# Reshaping a minibinder against ribosomal protein uS5

The target was small ribosomal subunit protein uS5: MYINNEEIFEEKVLQVNRVSKKTKGGNKIGFSVLVVVGDKKGKVGVGLGKARDVQSSIRKAILYAKKHMIKTPIANGTIPHEIFIKLGAAKILLKPASEGTGVIAGGPVRAVVEVAGIRNILSKILGTNNKASNVYATIEALKQLTEMQKRVSERSSVKSEKASATDKSKK

The starting design was a 69-residue helical minibinder: DDEDFDDFLEDEEEDLEYLAEEGEEDDEEFYDELANMYVEIIFYGKRHGEEEKAIELAKKAIEIAKKRQ

Structure prediction before any mutation:
């Protein structure tokens, strides 16, 4: 049994919506629950759970969030550089901040960065005020910080190979 | 992993069809829900590497918004 990475997931239920679904026998009532989870060490996930009761919806959302976590770089309690993200109508700006600044964020952004373990950050919601949309956009922004680092590394490798081939064709 | 996305697509398509038929009476709530569903569909499509399927479903959300107009 492997359980030495115990406990350390913080889970926040951000939204609980009651939904109706039309069926042949009439309307069916269900729930849609949005949660974020994180280890406060750079791992964060979001999950959407749909079930006939709130507790089942929460369990599904948490299970999905833990299964599909991303990792974001954290340096000195903050993100490494600013990033702007647009995801549909959601537009989020995140900026690094020095120690002592704290989390300057609206509720949806705050929830995500706190479970990720970011202690200092500046943020601005520039698009929709929809809480769920801004949660998704914030997660995407944090994922892109890691992807930007990966792309820079991969581009350097590809550029080195491409430059070599170009040099050969030059003469 | 792909099973999670297939379940998501099925649920979201059913929710879009419900919204198109029954709708929210308040226009603000109707368009806010559609905009959020669009964001969800695109987000999950990217997460699962299924952007083409996600964009196709997201276009349904846009069509529903246009029809109410």
């Amino acid at each position: 049994m492997y359980i030495n990475n115990e406990e350390i997931f913080e889970e926040k239920v951000l939204q609980v919506n009651r939904v109706s679904k039309k069926t042949k026998g009439g309307n069916k009532i269900g729930f849609s629950v949005l949660v974020v989870v994180g280890d406060k060490k750079g791992k964060v996930g979001v999950g959407l759970g749909k079930a006939r009761d709130v507790q089942s919806s929460i369990r599904k959302a948490i299970l999905y969030a833990k299964k599909h976590m991303i990792k974001t770089p954290i340096a000195n309690g903050t993100i490494p550089h600013e990033i702007f993200i647009k995801l549909g109508a959601a537009k989020i700006l995140l900026k690094p901040a020095s120690e002592g600044t704290g989390v300057i964020a609206g509720g949806p952004v705050r929830a995500v960065v706190e479970v990720a373990g970011i202690r200092n950050i500046l943020s601005k919601i520039l698009g929709t005020n929809n809480k769920a949309s801004n949660v998704y956009a914030t997660i995407e922004a944090l994922k892109q910080l890691t992807e930007m680092q990966k792309r820079v590394s991969e581009r350097s490798s590809v550029k080195s190979e491409k430059a070599s081939a170009t040099d050969k064709s030059k003469k | 992993d792909d099973e999670d996305f297939d379940d998501f697509l099925e649920d979201e398509e059913e929710d879009l069809e419900y919204l198109a038929e029954e709708g929210e009476e308040d226009d603000e709530e109707f368009y806010d829900e559609l905009a959020n569903m669009y964001v969800e569909i695109i987000f999950y499509g990217k997460r699962h590497g299924e952007e083409e399927k996600a964009i196709e479903l997201a276009k349904k959300a846009i069509e529903i918004a246009k029809k109410r107009q």

The binder's acidic first helix lay along the target's K21, K50 and K67. Its second helix covered a more hydrophobic surface formed by the target's V46, L48, Y64, L87, Y136 and I139, with N130 and S133 at one edge.

All structures and binding outcomes here were computed, and none was tested experimentally. Each trial was made on the template, the best design up to that point, and compared with it.

## Trial 1: Y44F

Y44F in the binder greatly weakened predicted binding. In the second helix, Y44 had rested against the target's Y64 and Y136 and hydrogen-bonded to the backbone of its L48. Without the hydroxyl, no reliable complex emerged, suggesting that this pose depended on that bond.

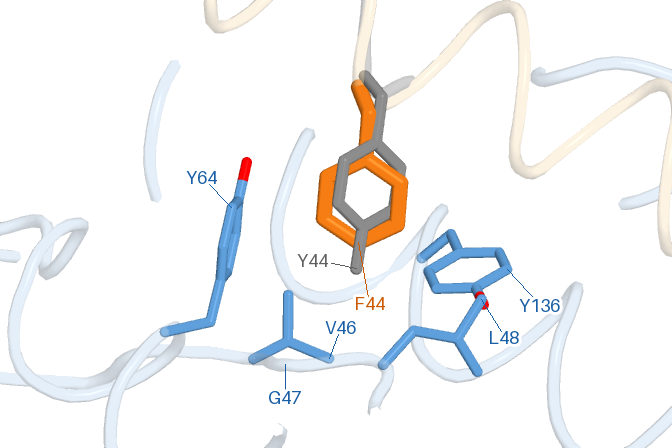
Y44F near the target's L48, Y64 and Y136, with the old side chain gray, the new one orange and target residues blue. The close-ups each come from a single predicted structure, whose polar contacts are dashed; the text follows the consensus of the predictions, so the two can differ.

## Trial 2: D15E

D15E was expected to lower affinity. D15, in the first helix, had formed a salt bridge with the target's K50, and the variant could not be placed with confidence. Glutamate keeps the charge and adds only a methylene, so the contacts offered no clear explanation.

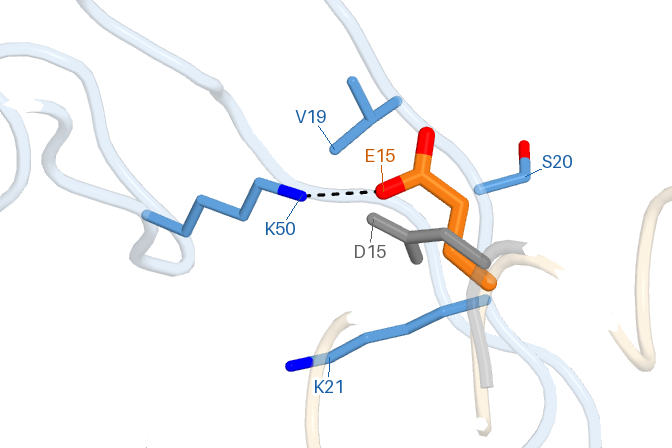
D15E with the target's V19, S20, K21 and K50.

## Trial 3: E12M and E40Y

Consider E12M with E40Y, which made predicted binding much worse. Binder E12 had paired with the target's K50, and binder E40 had hydrogen-bonded to the target's Y136. No convincing pose remained. Removing either carboxylate beside a lysine-rich surface could have been responsible.

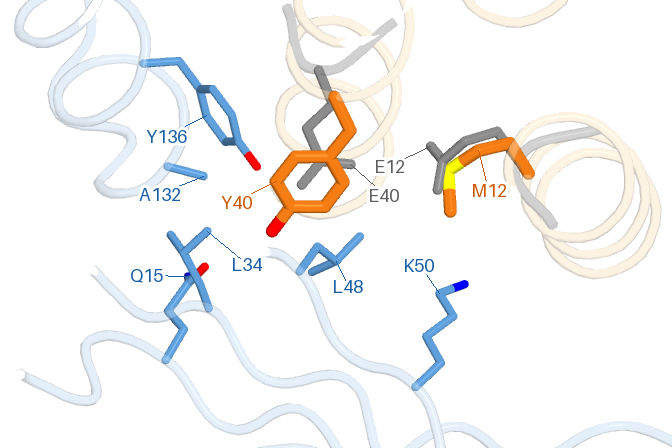
E40Y and E12M with the target's L48, K50 and Y136.

## Trial 4: F43L

When F43L was applied, modelled contact with the target weakened sharply. The binder's F43 ring had sat among the target's V46, L87, Y136 and I139. Leucine gave no dependable pose, probably because a smaller, branched side chain could not fill that hydrophobic hollow.

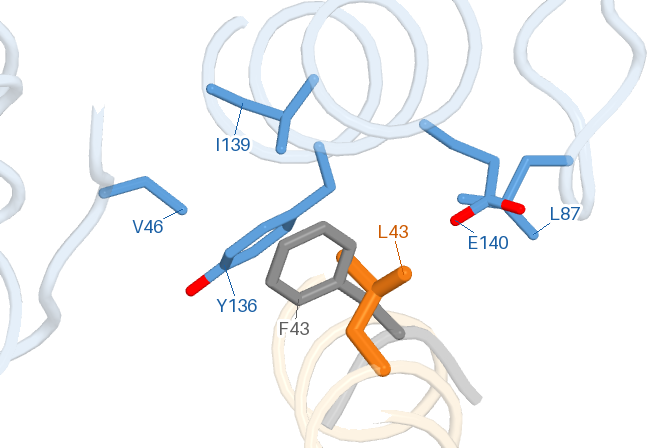
F43L among the target's V46, L87, Y136 and I139.

## Trial 5: E22D and Y44F

E22D and Y44F together severely weakened predicted binding. E22, in a binder loop, had formed a salt bridge with the target's K22, and the complex was again uncertain. Y44F had done as much alone, so little could be learned about the shorter acid.

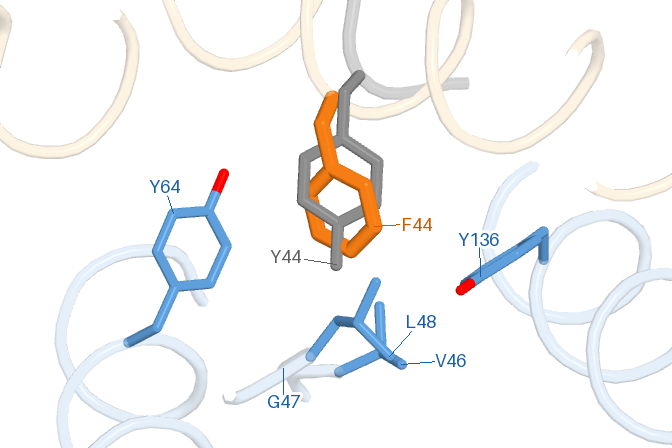
Y44F with the target's G47, L48, Y64 and Y136.

## Trial 6: V39A

V39A was expected to raise affinity, and the variant became the template. In the second helix, valine had touched the target's L87, S133 and Y136; alanine kept only S133 and Y136, and the pose shifted. Binder E40 now reached the target's L48 and K50, and binder N36 hydrogen-bonded to its N130. Binder D4 lost its bonds to the target's K67 and H68, and binder E22 its salt bridge. The smaller side chain probably let the helix settle more favorably.

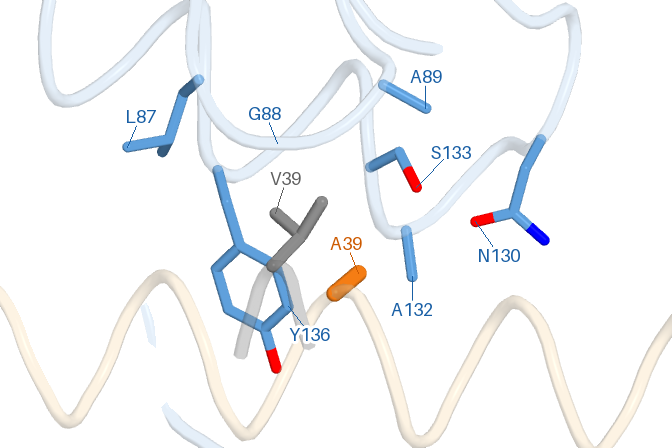
V39A with the target's L87, S133 and Y136.

## Trial 7: K46E

K46E worsened predicted binding considerably, leaving no trustworthy pose. The binder's K46, late in the second helix, had lain against the target's E140. Reversing its charge presumably put two repelling carboxylates side by side.

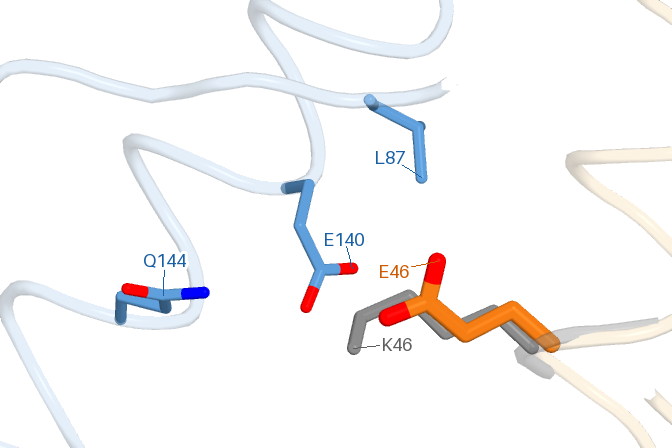
K46E with the target's L87, E140 and Q144.

## Trial 8: R47V

With R47V, modelled binding stayed about the same, and the template was kept. The binder's arginine had only grazed the target's V46, Y64, H68 and I139, and valine just brushed Y64. Such glancing contacts apparently contributed little.

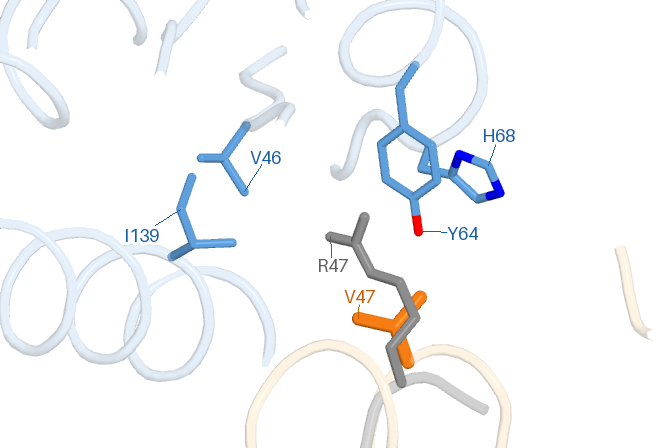
R47V with the target's V46, Y64, H68 and I139.

## Trial 9: L57F

L57F weakened predicted binding. Neither side chain, in the binder's third helix, made lasting contact with the target, yet the salt bridge from binder E40 to target K50 disappeared. The bulkier ring may have disturbed the binder's own packing.

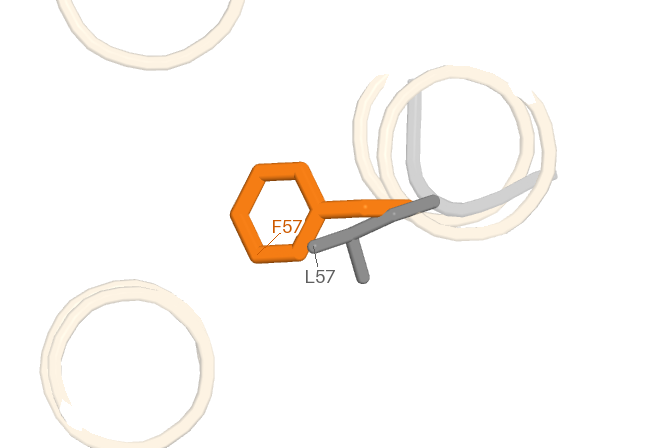
L57F, with no target residue close enough to draw.

## Trial 10: F43L and R47A

F43L with R47A was expected to lower affinity steeply, and no credible pose was found. Position 47 had already tolerated losing its arginine, so the likelier cause was removal of the F43 ring from the target's hydrophobic hollow.

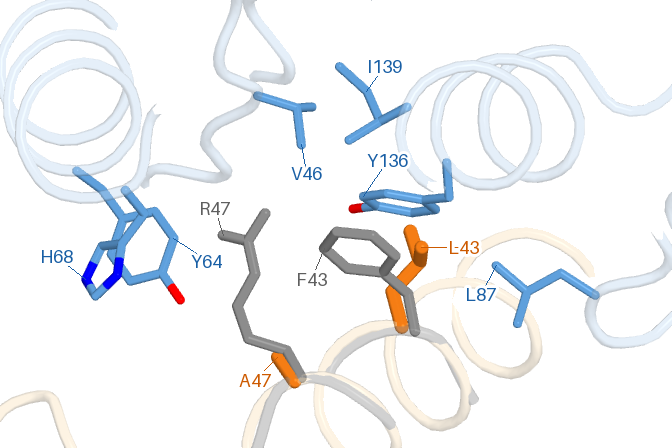
F43L and R47A, laid onto the earlier design's pose, with the target's V46, Y64, L87, Y136 and I139.

## Trial 11: N36I

Consider N36I, which left predicted binding far worse and the binder's position unresolved. N36, in the second helix, had hydrogen-bonded to the target's N130. Isoleucine cannot make that bond, and its branched bulk probably suited this polar edge poorly.

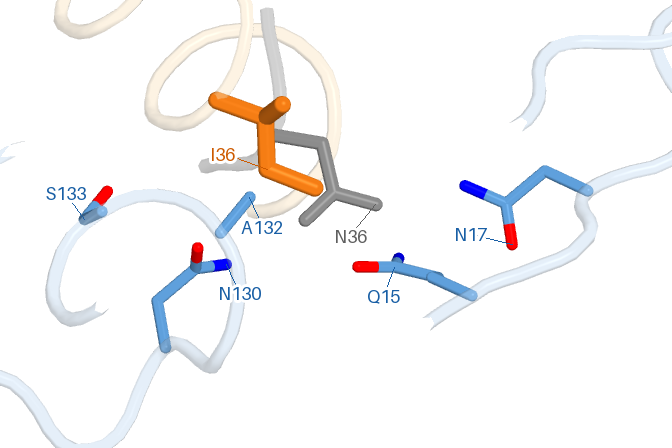
N36I with the target's N130, A132 and S133.

## Trial 12: A35E and Y44F

When A35E and Y44F were applied, predicted contact strengthened, and both entered the template. Binder E35 kept alanine's contact with the target's N130 and added a hydrogen bond to its T128. Binder F44 still met the target's Y64 and Y136 and now also lay against its L48, while binder D4 regained the target's K67.

In this template Y44 had no longer been bonded to the target backbone, which may explain why its hydroxyl had become dispensable. Neither substitution could be credited alone.

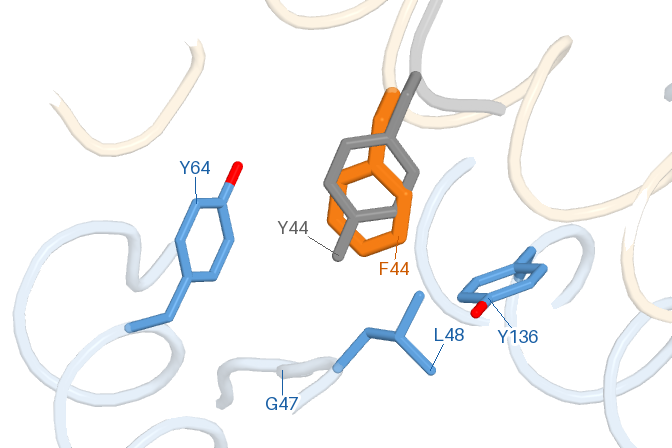
Y44F with the target's L48, Y64 and Y136.

## Trial 13: D4E, D15E and E25I

D4E, D15E and E25I strengthened predicted binding and were carried forward together. Binder E4 kept the salt bridge to the target's K67 and hydrogen-bonded to its H68. Binder D15 had been paired with the target's K21; E15 instead bridged to K50 and lay along V19 and K21. Binder D11 took over the K21 salt bridge, and binder E14 made a backbone hydrogen bond with the target's K22. Loop position 25 made no persistent contact before or after.

Longer acids may have fitted the shifted pose better, although the individual contributions were not separated.

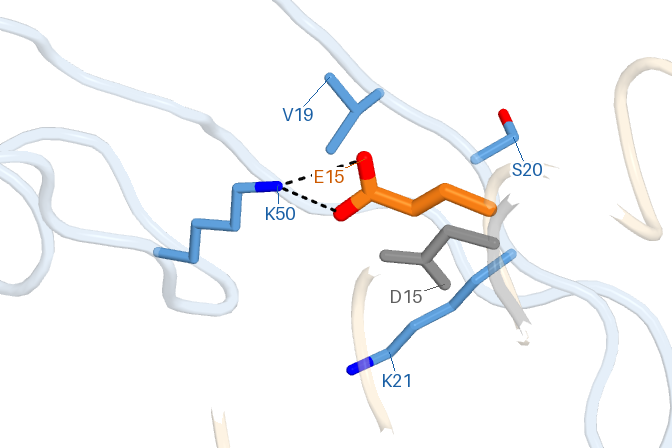
D15E with the target's V19, S20, K21 and K50.

## Trial 14: E15D, Y38F and F43H

E15D, Y38F and F43H were expected to reduce affinity greatly. Binder D15 formed salt bridges with the target's K21 and K50 but no longer reached V19, and binder E14 lost its backbone bond. Binder F38 only skimmed the target's G88, where tyrosine had rested. Binder H43 kept the target's V46 and Y136 but lost L87 and I139. A smaller, polar ring in the hollow was a plausible cause, though it was not tested alone.

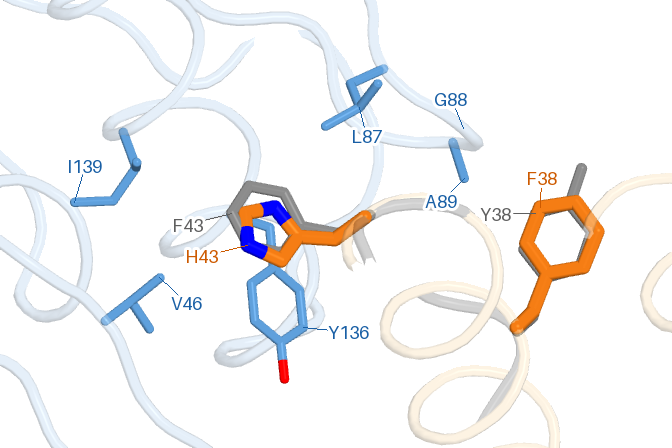
F43H and Y38F with the target's V46, L87, G88, Y136 and I139.

## Trial 15: L57F

L57F worsened predicted binding on this template too. The residue still stayed clear of the target, but binder E15 lost its packing against target K50, and binder H48 against target Y64. This again suggested an indirect effect through the binder's fold.

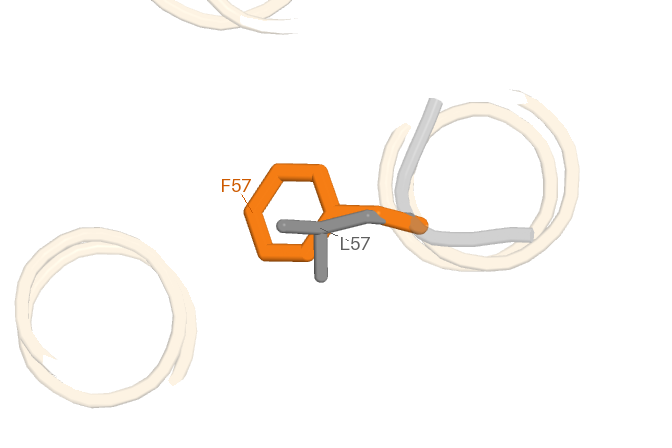
L57F, with no target residue within drawing range.

## Trial 16: F44M

With F44M, modelled contact with the target weakened. The binder's ring had spanned the target's L48, Y64 and Y136, whereas methionine reached only Y64. Binder R47 exchanged its hydrogen bond to the target's H68 backbone for bonds to Y64 and the V46 backbone, evidently without making up the difference. A broad aromatic face seemed to suit this spot better than a flexible chain.

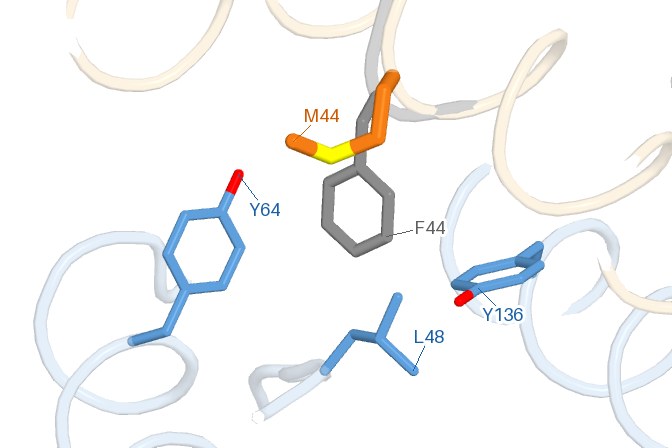
F44M with the target's L48, Y64 and Y136.

## Trial 17: F8L, E14D and A39V

F8L, E14D and A39V together weakened predicted binding. Binder L8 sat more firmly against the target's L48 than phenylalanine had, while binder D14 kept its backbone bond to the target's K22 but lost the packing there. Binder V39 added contacts with the target's L87 and A132, but binder Y38 and I42 came away from G88 and L87. Valine may have propped the helix off the surface, consistent with trial 6, though the other substitutions could have contributed.

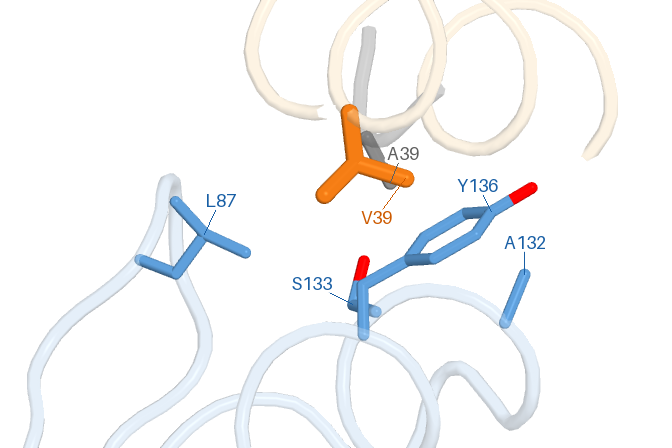
A39V with the target's L87, A132, S133 and Y136.

## Trial 18: E14W, E15V and E35Y

E14W, E15V and E35Y were expected to lower affinity drastically, and the complex could not be modelled reliably. These binder glutamates had engaged the target's K21 and K22, its K50, and its T128, respectively. Losing so much negative charge while adding bulky rings probably hurt, but no single substitution could be blamed.

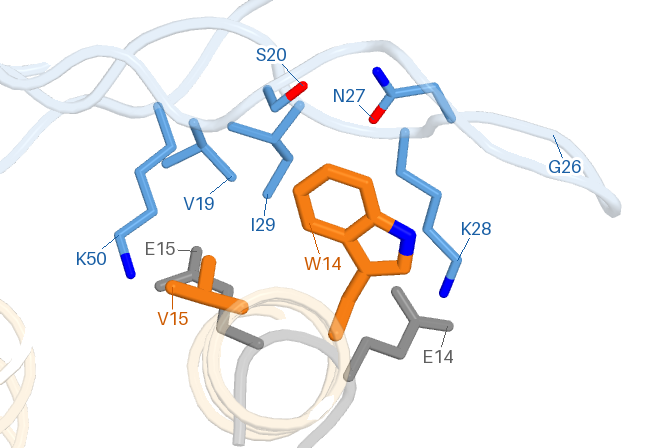
E14W and E15V with the target's V19, S20, N27 and K50.

## The final design

The best design came from trial 13: DDEEFDDFLEDEEEELEYLAEEGEIDDEEFYDELENMYAEIIFFGKRHGEEEKAIELAKKAIEIAKKRQ

It carried D4E, D15E, E25I, A35E, V39A and Y44F. Its predicted binding was far better than the starting design's, and its interface was modelled with confidence.

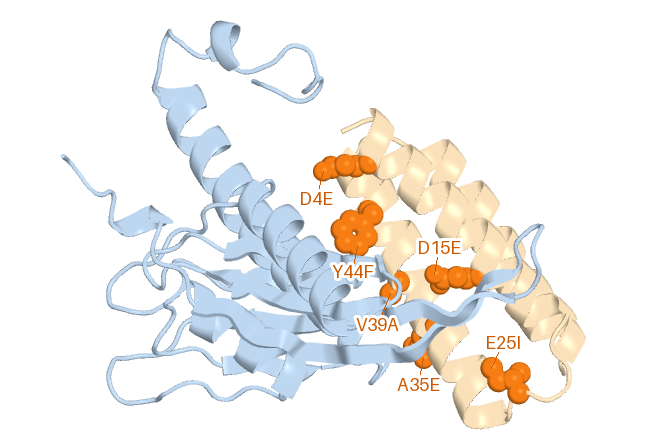
The final complex, with the target pale blue, the binder pale orange and side chains that differ from the start as orange spheres.

## What this target wants from a binder

The predictions favored an aromatic center on the binder's second helix. Position 43 did best with phenylalanine among the target's V46, L87, Y136 and I139. Position 44 preferred a ring against the target's L48, Y64 and Y136, with the value of a hydroxyl apparently depending on the pose. Position 39 did better with alanine than valine, even though alanine touched less.

Around this center, the predictions favored polar partners: binder N36 for the target's N130, and binder K46 for its E140. The best design also placed binder E35 by the target's T128, and acids at binder positions 4, 11, 12, 15, 21 and 40 opposite the target's lysines. Most support for these acids came from combined substitutions, and the better length at position 15 seemed to depend on context.

The changes to avoid, by these predictions, were leucine or probably histidine at binder position 43, methionine at 44, isoleucine at 36, an acid at 46, phenylalanine at 57, and replacing several interface acids with hydrophobic residues. Position 47 appeared more forgiving.